Q: The target is the UPF0751 protein DSY4013 from Desulfitobacterium hafniense: MRIAIVGGQNHNQETYGKLLGKTGRVEIHFYDGIPKKHNKRNLEKLIKDVDLVIVILGACSHASMWDTKKAAKKCHKEVLFSRGIGISSIVKQIAGKLAYTA

The starting antibody Fv has a heavy chain (HC) and a light chain (LC), each numbered sequentially: VH: QVQLVESGGGVVRPGRSLRLSCAASGFTFSDSDVNWVRQAPGKGLEWVAYIDDDGDHKYYRDSVKGRFTISRDDSKNTLYLQMNSLRTEDTAVYYCARERKFDDDDSDDPDDRAVWGLGTTVTVSS VL: DIVMTQSPLSLSVTPGEPASISCRSSQSLLDSNGKYYLDWYLQKPGHSPQLLIYLASNRDSGVPDRFSGSGSGTEYTLKISRVEAEDVGVYYCMQELYAEKTFGQGTKLEIK

Structure prediction before any mutation:
Amino acid sequence: MRIAIVGGQNHNQETYGKLLGKTGRVEIHFYDGIPKKHNKRNLEKLIKDVDLVIVILGACSHASMWDTKKAAKKCHKEVLFSRGIGISSIVKQIAGKLAYTA
Amino acid sequence: QVQLVESGGGVVRPGRSLRLSCAASGFTFSDSDVNWVRQAPGKGLEWVAYIDDDGDHKYYRDSVKGRFTISRDDSKNTLYLQMNSLRTEDTAVYYCARERKFDDDDSDDPDDRAVWGLGTTVTVSS
Amino acid sequence: DIVMTQSPLSLSVTPGEPASISCRSSQSLLDSNGKYYLDWYLQKPGHSPQLLIYLASNRDSGVPDRFSGSGSGTEYTLKISRVEAEDVGVYYCMQELYAEKTFGQGTKLEIK
């Protein structure tokens, strides 16, 4: 399962890998939540190639959230929202999706 | 065949208004992000305004905010710049510019290339 | 605002010799997609600007391979391996990480 996490910083990537524990089943791609000009097209490219999008509400600007929702709708991808940067909660959501695809 | 043509420049007194137009041809204008860029006589390039392909995002340089309005009419393949309350420091050649689309390859697709017009001259003097 | 600083501002080059132009940004131009949003433009005398290099190192279509771009973070370089008479003009770096674009001051290249 390929997952895009929008919002927050790339420094958490190793922690997600450890907590998920299943190398090769989950591939995580980070995108920051900073409102930049290229977000619209860059998010479309990223989201097109993932199975699930997770938006971190506490670390994502309203403009970046808007661009993410539009890109996910255009690419027909599911979006989940996390209220904080709490890695354990996000990991539980991912694990629930993995069990669903089994 | 791919081109942008600016018009609407002229000589005006400070405080007056002008509307610049940029007619696009030879490419899909509705898929393009476009800018106005200006160049004062003997000076460098200065970005003025930006509008994305569906008009969701418009941005202006600080010195023109509240005075200039960028807009587009995709049914006419035309970009506009409404310039109100003109000042002598707005004197420049104004270029219309289509941004290069950024994909992951080195495409020679004409719809991906950066395109600039020839410019239209605005002179604001008393 | 991201300030773009070019050096040198003027360059006089013997035909066939290399040239190098530096551009420094007041902050990193790296996006989270791993790309550096720095472009190089040439404005030949009497013409509108033309794109040479995009995303720091990619030549635009039709740009001769004697032009190359490099750099990362806040430091970028445009190199011309062998200057030709048609290369005269003013070179600008520009950031487009944000929609509020900023240009460097320009570097005028002349032939000796």

A: All structures and outcomes here are computed predictions, with no binding measurements behind them.

Q: What does the first round, LC serine 32 to isoleucine, do?

A: Computed binding stays just as poor. The model cannot place the antibody reliably with either residue at this CDR-L1 position, so there are no contacts to compare. The starting design remains the reference, the best design so far.

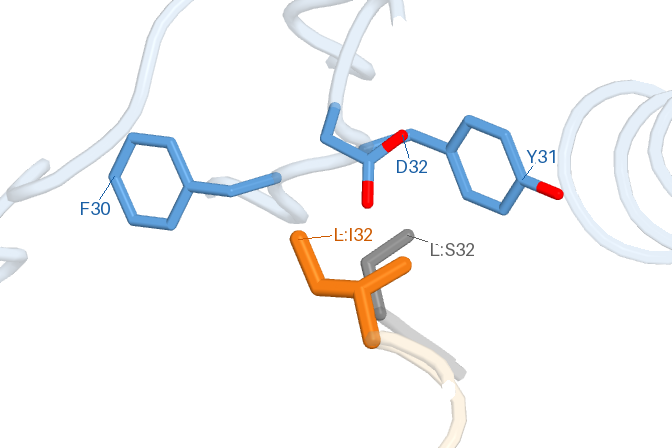
LC serine 32 to isoleucine, with the old side chain in gray, the new one in orange, and target Phe30, Tyr31 and Asp32 in blue. In every panel, a dashed line is a polar contact in that particular model; only those that persist from model to model count as bonds in the text.

Q: What about LC glutamate 96 to aspartate?

A: Computed binding goes up sharply, and this becomes the reference. Where the pose was uncertain, LC Asp96 in CDR-L3 now lies against target Lys37, forms a salt bridge with it, and hydrogen-bonds to target His38 through both backbone and side chain. The charge is unchanged, so the shorter side chain probably fits this target loop better.

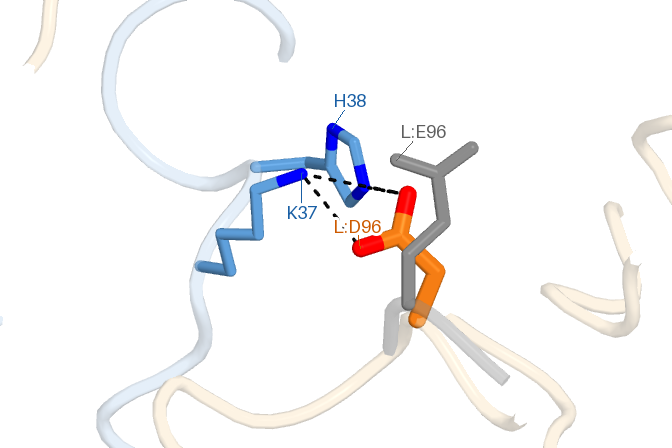
LC glutamate 96 to aspartate, beside target Lys37 and His38.

Q: And HC phenylalanine 102 to tyrosine?

A: It is predicted to be harmless but no help, so the reference stands. Either ring in CDR-H3 rests on target His38. Tyrosine adds a backbone hydrogen bond to target Lys45, and HC Asp54 gains a salt bridge with target Lys70, yet these additions bring no clear advantage.

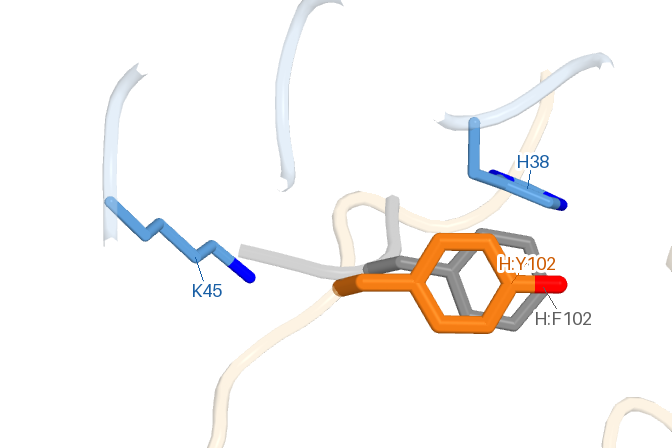
HC phenylalanine 102 to tyrosine, with target His38 and Lys45.

Q: How does HC histidine 57 to asparagine fare?

A: Predicted binding hardly moves, and histidine stays. In CDR-H2, it leans on target Lys40 and hydrogen-bonds to target Asp67. The smaller asparagine loses that bond and only grazes the lysine. New contacts elsewhere, including a salt bridge from HC Asp54 to target Lys70, may compensate.

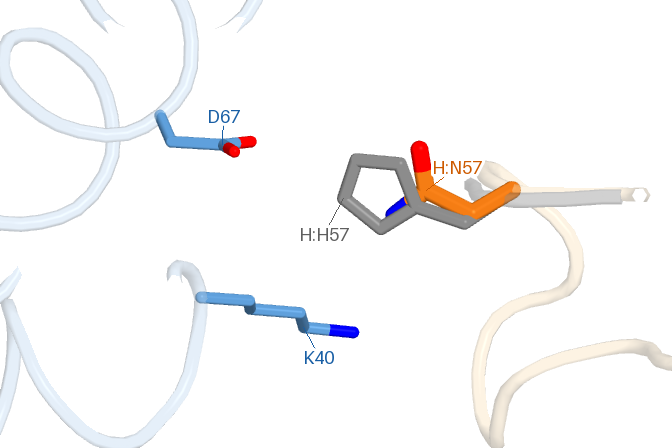
HC histidine 57 to asparagine, with target Lys40 and Asp67.

Q: What comes of HC glutamate 99 to aspartate?

A: The replacement is computed to be slightly favorable and joins the reference. Both acids at this CDR-H3 position pair with target Lys37, while LC Ala99 takes over from LC Lys101 in packing against that lysine. The shorter acid may let it settle among more suitable neighbors.

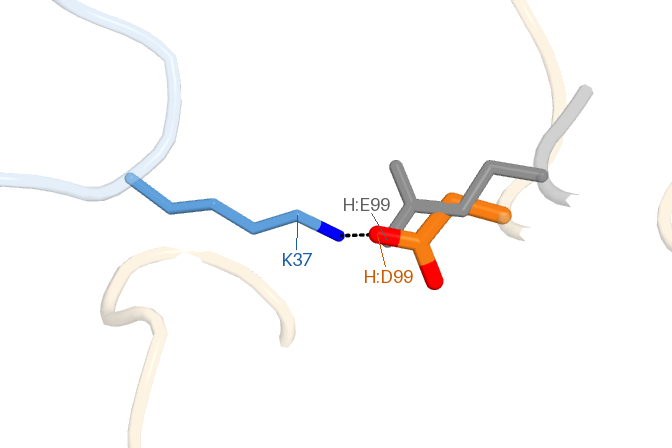
HC glutamate 99 to aspartate, next to target Lys37.

Q: What happens with LC tyrosine 37 to proline?

A: It is predicted to impair binding severely and is dropped. The CDR-L1 tyrosine presses against target His38 and hydrogen-bonds to target Asn42, whereas proline scarcely reaches the histidine. LC Asp31 also loses its salt bridge with target Lys36. Besides removing the aromatic ring and hydroxyl, proline restricts the backbone, which may reshape the loop.

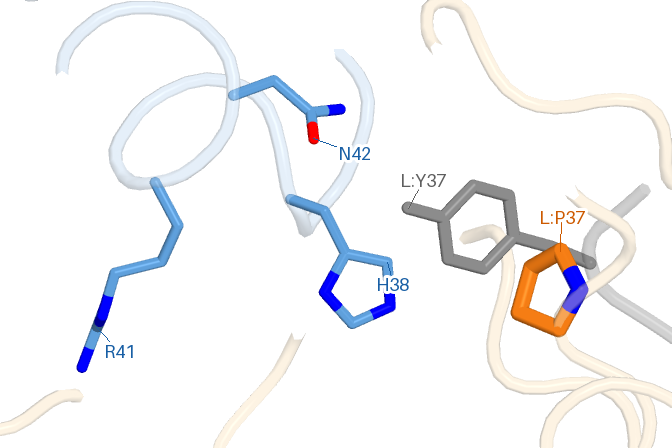
LC tyrosine 37 to proline, with target His38, Arg41 and Asn42.

Q: What does HC phenylalanine 102 to tyrosine do with HC Asp99 in place?

A: By the model, the design is about as likely to bind as before, so phenylalanine remains. Tyrosine keeps the contact with target His38 but trades packing on target Arg41 for a backbone hydrogen bond to target Lys45, apparently an even exchange.

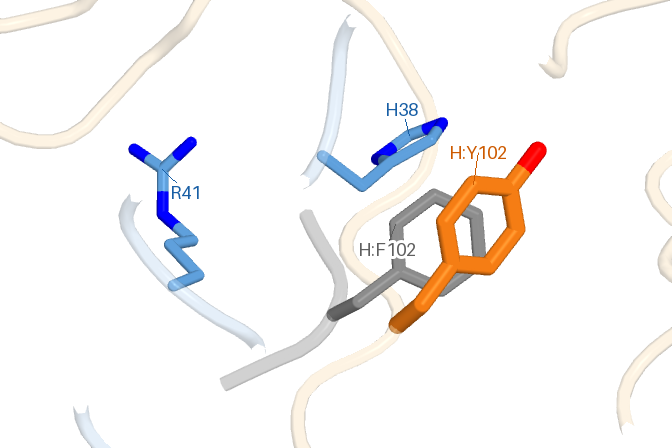
HC phenylalanine 102 to tyrosine, near target His38 and Arg41.

Q: And LC tyrosine 37 to leucine?

A: Computed binding goes down, and the reference keeps tyrosine. Leucine still touches target His38 but has no hydroxyl to bond with target Asn42, and the salt bridge from LC Asp31 to target Lys36 disappears again. Hydrophobic contact alone seems insufficient here.

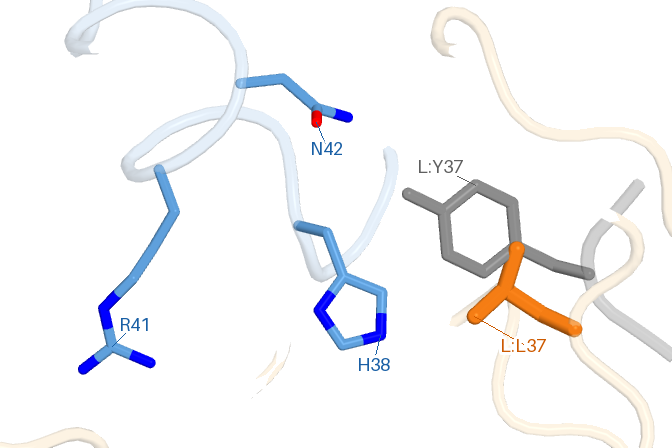
LC tyrosine 37 to leucine, with target His38, Arg41 and Asn42.

Q: How about HC phenylalanine 102 to tryptophan?

A: The prediction is that it is probably harmful, so it is set aside. Phenylalanine contacts target His38 and Arg41, while the larger ring lies against target Arg41 and Lys45. Leaving the histidine, which tyrosine does not do, may be the cost. LC Lys35 also comes close to the like charge of target Lys45.

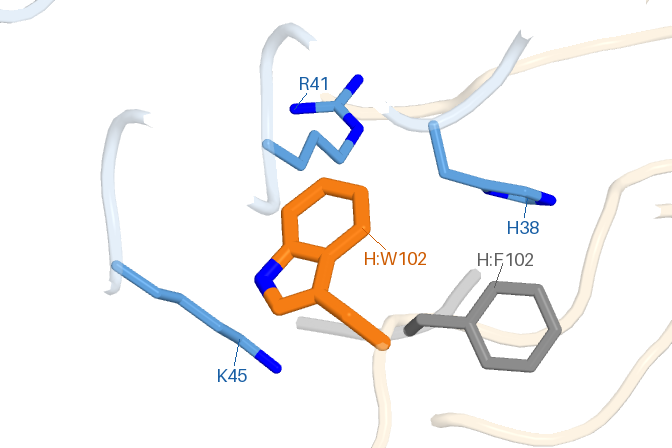
HC phenylalanine 102 to tryptophan, with target His38, Arg41 and Lys45.

Q: What if one round combines LC asparagine 33 to glutamine with LC lysine 101 to glutamine?

A: The pair is predicted to improve binding, and both enter the reference. In CDR-L1, asparagine only brushes target Asn42, whereas the longer glutamine rests against target Tyr31. In CDR-L3, a positive lysine close to target Lys37 gives way to a neutral residue that hardly touches it. Added packing and reduced repulsion are both plausible, but this round cannot separate them.

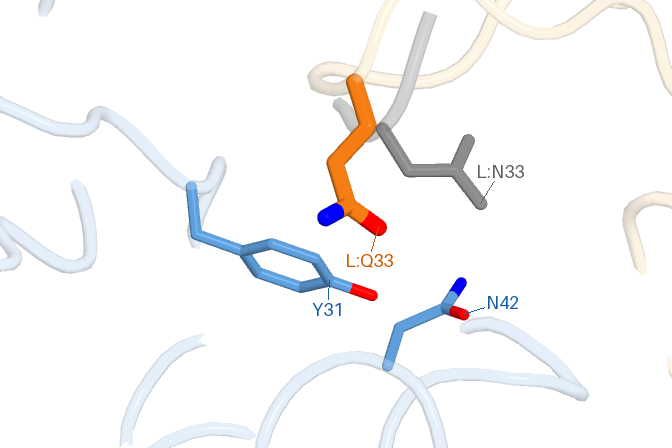
LC asparagine 33 to glutamine, with target Tyr31 and Asn42.

Q: What is the effect of HC aspartate 103 to glutamate?

A: It is computed to be neutral and is not kept. The CDR-H3 aspartate makes only glancing contact with target Asn42 and Lys45, while glutamate forms a salt bridge with target Arg41. That arginine already pairs with HC Asp33 and Asp53, so another acid may add little.

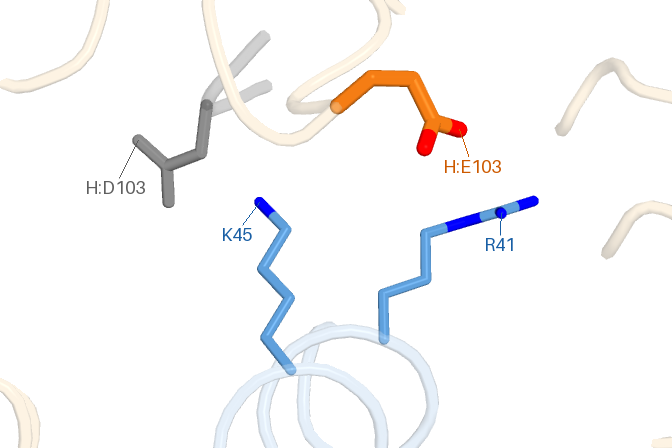
HC aspartate 103 to glutamate, with the old binder overlaid on the new pose near target Arg41 and Lys45.

Q: How does HC phenylalanine 102 to tyrosine compare with this reference?

A: Once more, predicted binding is essentially level, and phenylalanine stays. Here it only skims target His38, and tyrosine makes fuller contact. However, LC Ser32 loses its packing against target Tyr31 and its bond to the backbone of target Asp32, which may offset the gain.

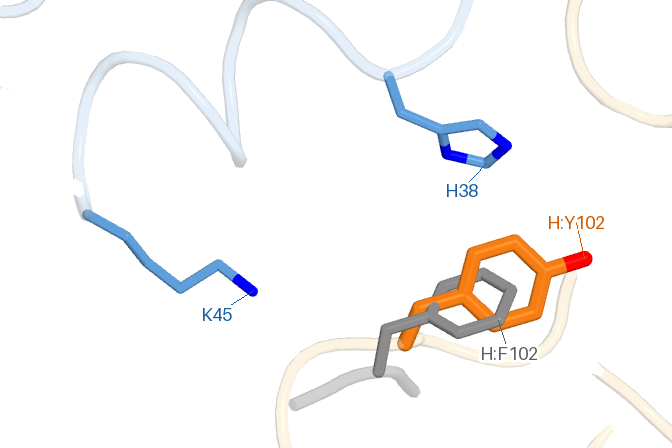
HC phenylalanine 102 to tyrosine, alongside target His38 and Lys45.

Q: And HC aspartate 33 to tryptophan?

A: The model finds it harmless, with no benefit to carry forward. The CDR-H1 aspartate forms a salt bridge with target Arg41, whereas tryptophan spreads over target Lys37, His38 and Arg41. HC Asp53 also loses its bridge to the arginine. Broad packing appears able to stand in for charge pairing here.

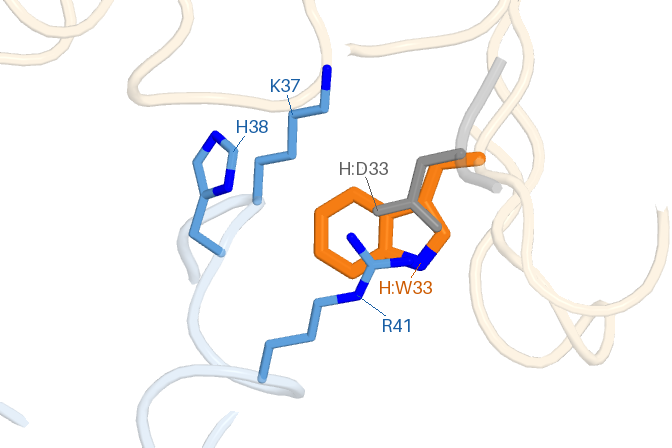
HC aspartate 33 to tryptophan, with target Lys37, His38 and Arg41.

Q: What does LC glutamine 101 to lysine do?

A: The design is far less likely to bind, by the model, so glutamine is retained. The reversal puts a positive charge back beside target Lys37, and LC Ser32 loses contacts with target Tyr31 and the Asp32 backbone. Because LC Gln33 is unchanged, this round shows that LC position 101 matters by itself in this design, probably through repulsion between the lysines.

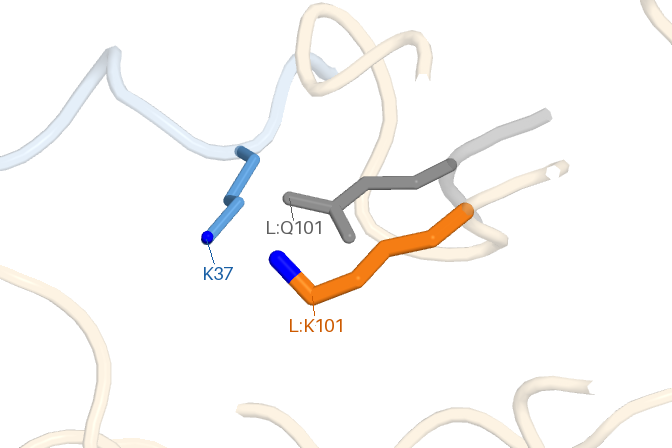
LC glutamine 101 to lysine, next to target Lys37.

Q: What about LC leucine 97 to isoleucine?

A: Computed binding holds steady, and leucine remains. Both isomers in CDR-L3 sit against target Lys36 and share a main-chain hydrogen bond with target Lys37. That bond uses no side-chain atoms, which may explain why the different branching is tolerated.

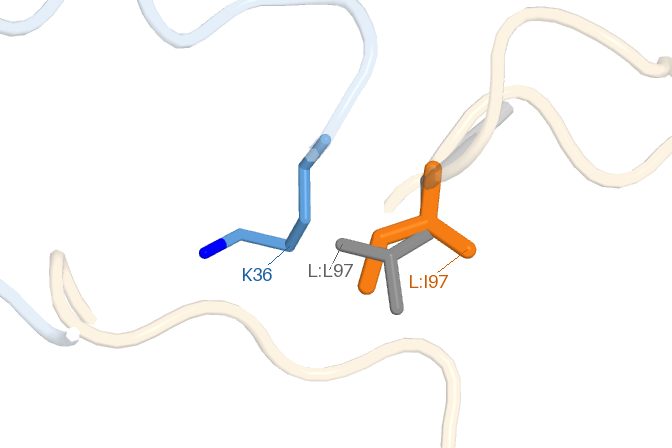
LC leucine 97 to isoleucine, beside target Lys36.

Q: How does LC tyrosine 37 to methionine turn out?

A: It is computed to be unfavorable and is left out. Like leucine, methionine keeps contact with target His38 but loses the hydrogen bond to target Asn42. Proline lacks that bond too, suggesting that the hydroxyl matters, although these replacements cannot distinguish its role from that of the aromatic ring.

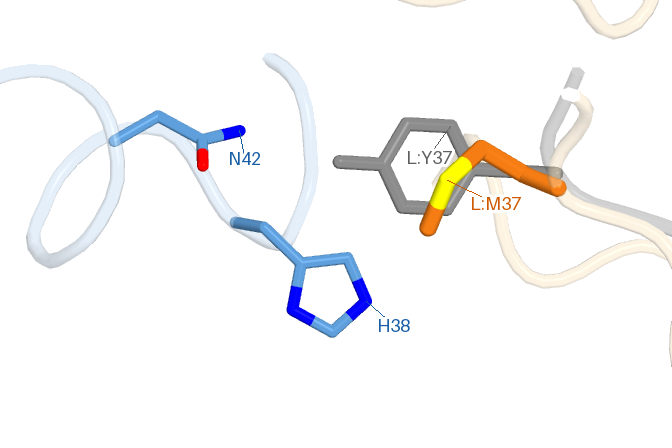
LC tyrosine 37 to methionine, with target His38 and Asn42.

Q: And HC arginine 113 to glutamine?

A: No real change in binding is predicted, so the reference stands. Neither residue at this CDR-H3 position makes a lasting contact with the target. Removing a positive charge seems to matter little when it lies away from the target's basic side chains.

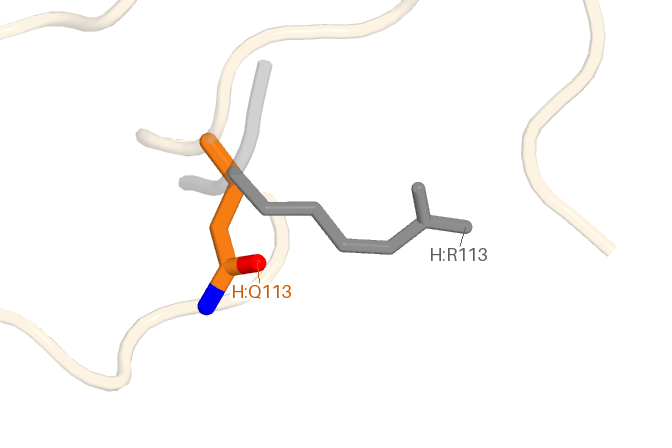
HC arginine 113 to glutamine, with no target residue near enough to be drawn.

Q: What happens with HC histidine 57 to arginine?

A: It is predicted to be neither helpful nor harmful, and histidine stays. The hydrogen bond to target Asp67 becomes a salt bridge, and HC Asp104 pairs with target Lys45. The charges are complementary, so the contacts do not explain the lack of a gain.

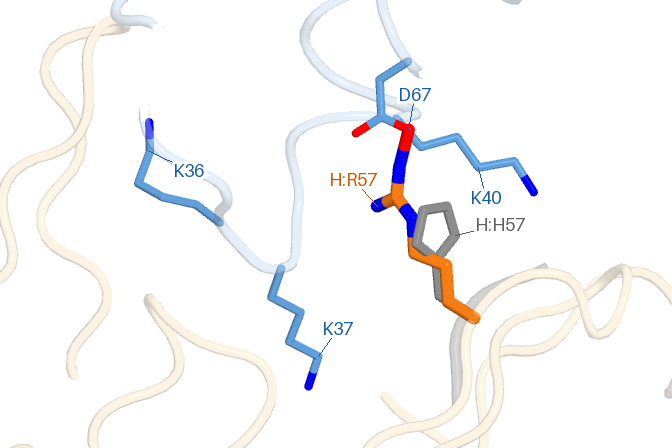
HC histidine 57 to arginine, with target Lys36, Lys37, Lys40 and Asp67.

Q: What about HC aspartate 33 to arginine together with LC tyrosine 98 to tryptophan?

A: Together they are predicted to impair binding, and neither is kept. HC Arg33 hydrogen-bonds to target His38 but sets a positive charge against target Arg41, which loses its salt bridges with HC Asp33 and Asp53. In CDR-L3, tryptophan preserves tyrosine's contact with target Lys36 and also reaches target Ile34. The charge reversal is the likelier cause, since an uncharged residue is tolerated at HC position 33, but neither replacement is examined alone.

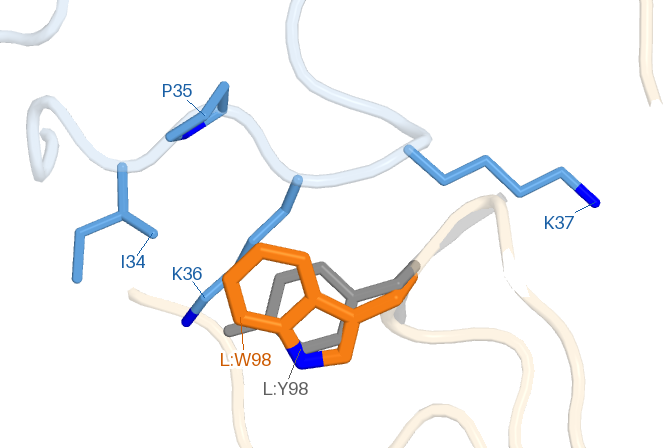
LC tyrosine 98 to tryptophan, with target Ile34, Pro35, Lys36 and Lys37.

Q: Which design comes out best overall?

A: It is the reference from round ten: VH: QVQLVESGGGVVRPGRSLRLSCAASGFTFSDSDVNWVRQAPGKGLEWVAYIDDDGDHKYYRDSVKGRFTISRDDSKNTLYLQMNSLRTEDTAVYYCARDRKFDDDDSDDPDDRAVWGLGTTVTVSS VL: DIVMTQSPLSLSVTPGEPASISCRSSQSLLDSQGKYYLDWYLQKPGHSPQLLIYLASNRDSGVPDRFSGSGSGTEYTLKISRVEAEDVGVYYCMQDLYAEQTFGQGTKLEIK

It carries LC glutamate 96 to aspartate, HC glutamate 99 to aspartate, LC asparagine 33 to glutamine and LC lysine 101 to glutamine. Its computed binding is far better than that of the starting design, with moderate confidence in the predicted interface.

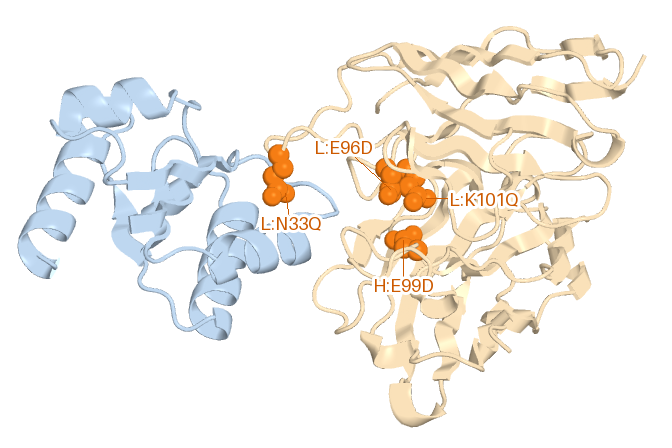
The whole final complex, with the target in pale blue, the binder in pale orange, and side chains that differ from the start as orange spheres.

Q: So what does this target want from a binder?

A: The predictions favor acidic side chains around its basic loop and helix. Target Lys37 is central, pairing with LC Asp96 and HC Asp99. Aspartate is preferred to glutamate at both, strongly at the first and slightly at the second, and nearby LC position 101 does much better with neutral glutamine than with lysine. HC Asp33, Asp52, Asp53, Asp54 and Asp56 extend the charge pairing to target Lys40, Arg41 and Lys70, though most of these acids are never varied.

The model also favors tyrosine at LC position 37, where it meets both target His38 and Asn42. LC Ser32 and Gln33 cover the target strand at Tyr31, while LC Leu97 and Tyr98 lie along target Lys36. There is some freedom at HC positions 33, 57 and 103, and HC position 102 accepts phenylalanine or tyrosine.

The predictions argue against proline or aliphatic residues at LC position 37, and against positive charge beside target Lys37. With less certainty, they also disfavor positive charge beside target Arg41 and tryptophan at HC position 102. Extra salt bridges at the edge of the site bring no dependable gain in computed binding.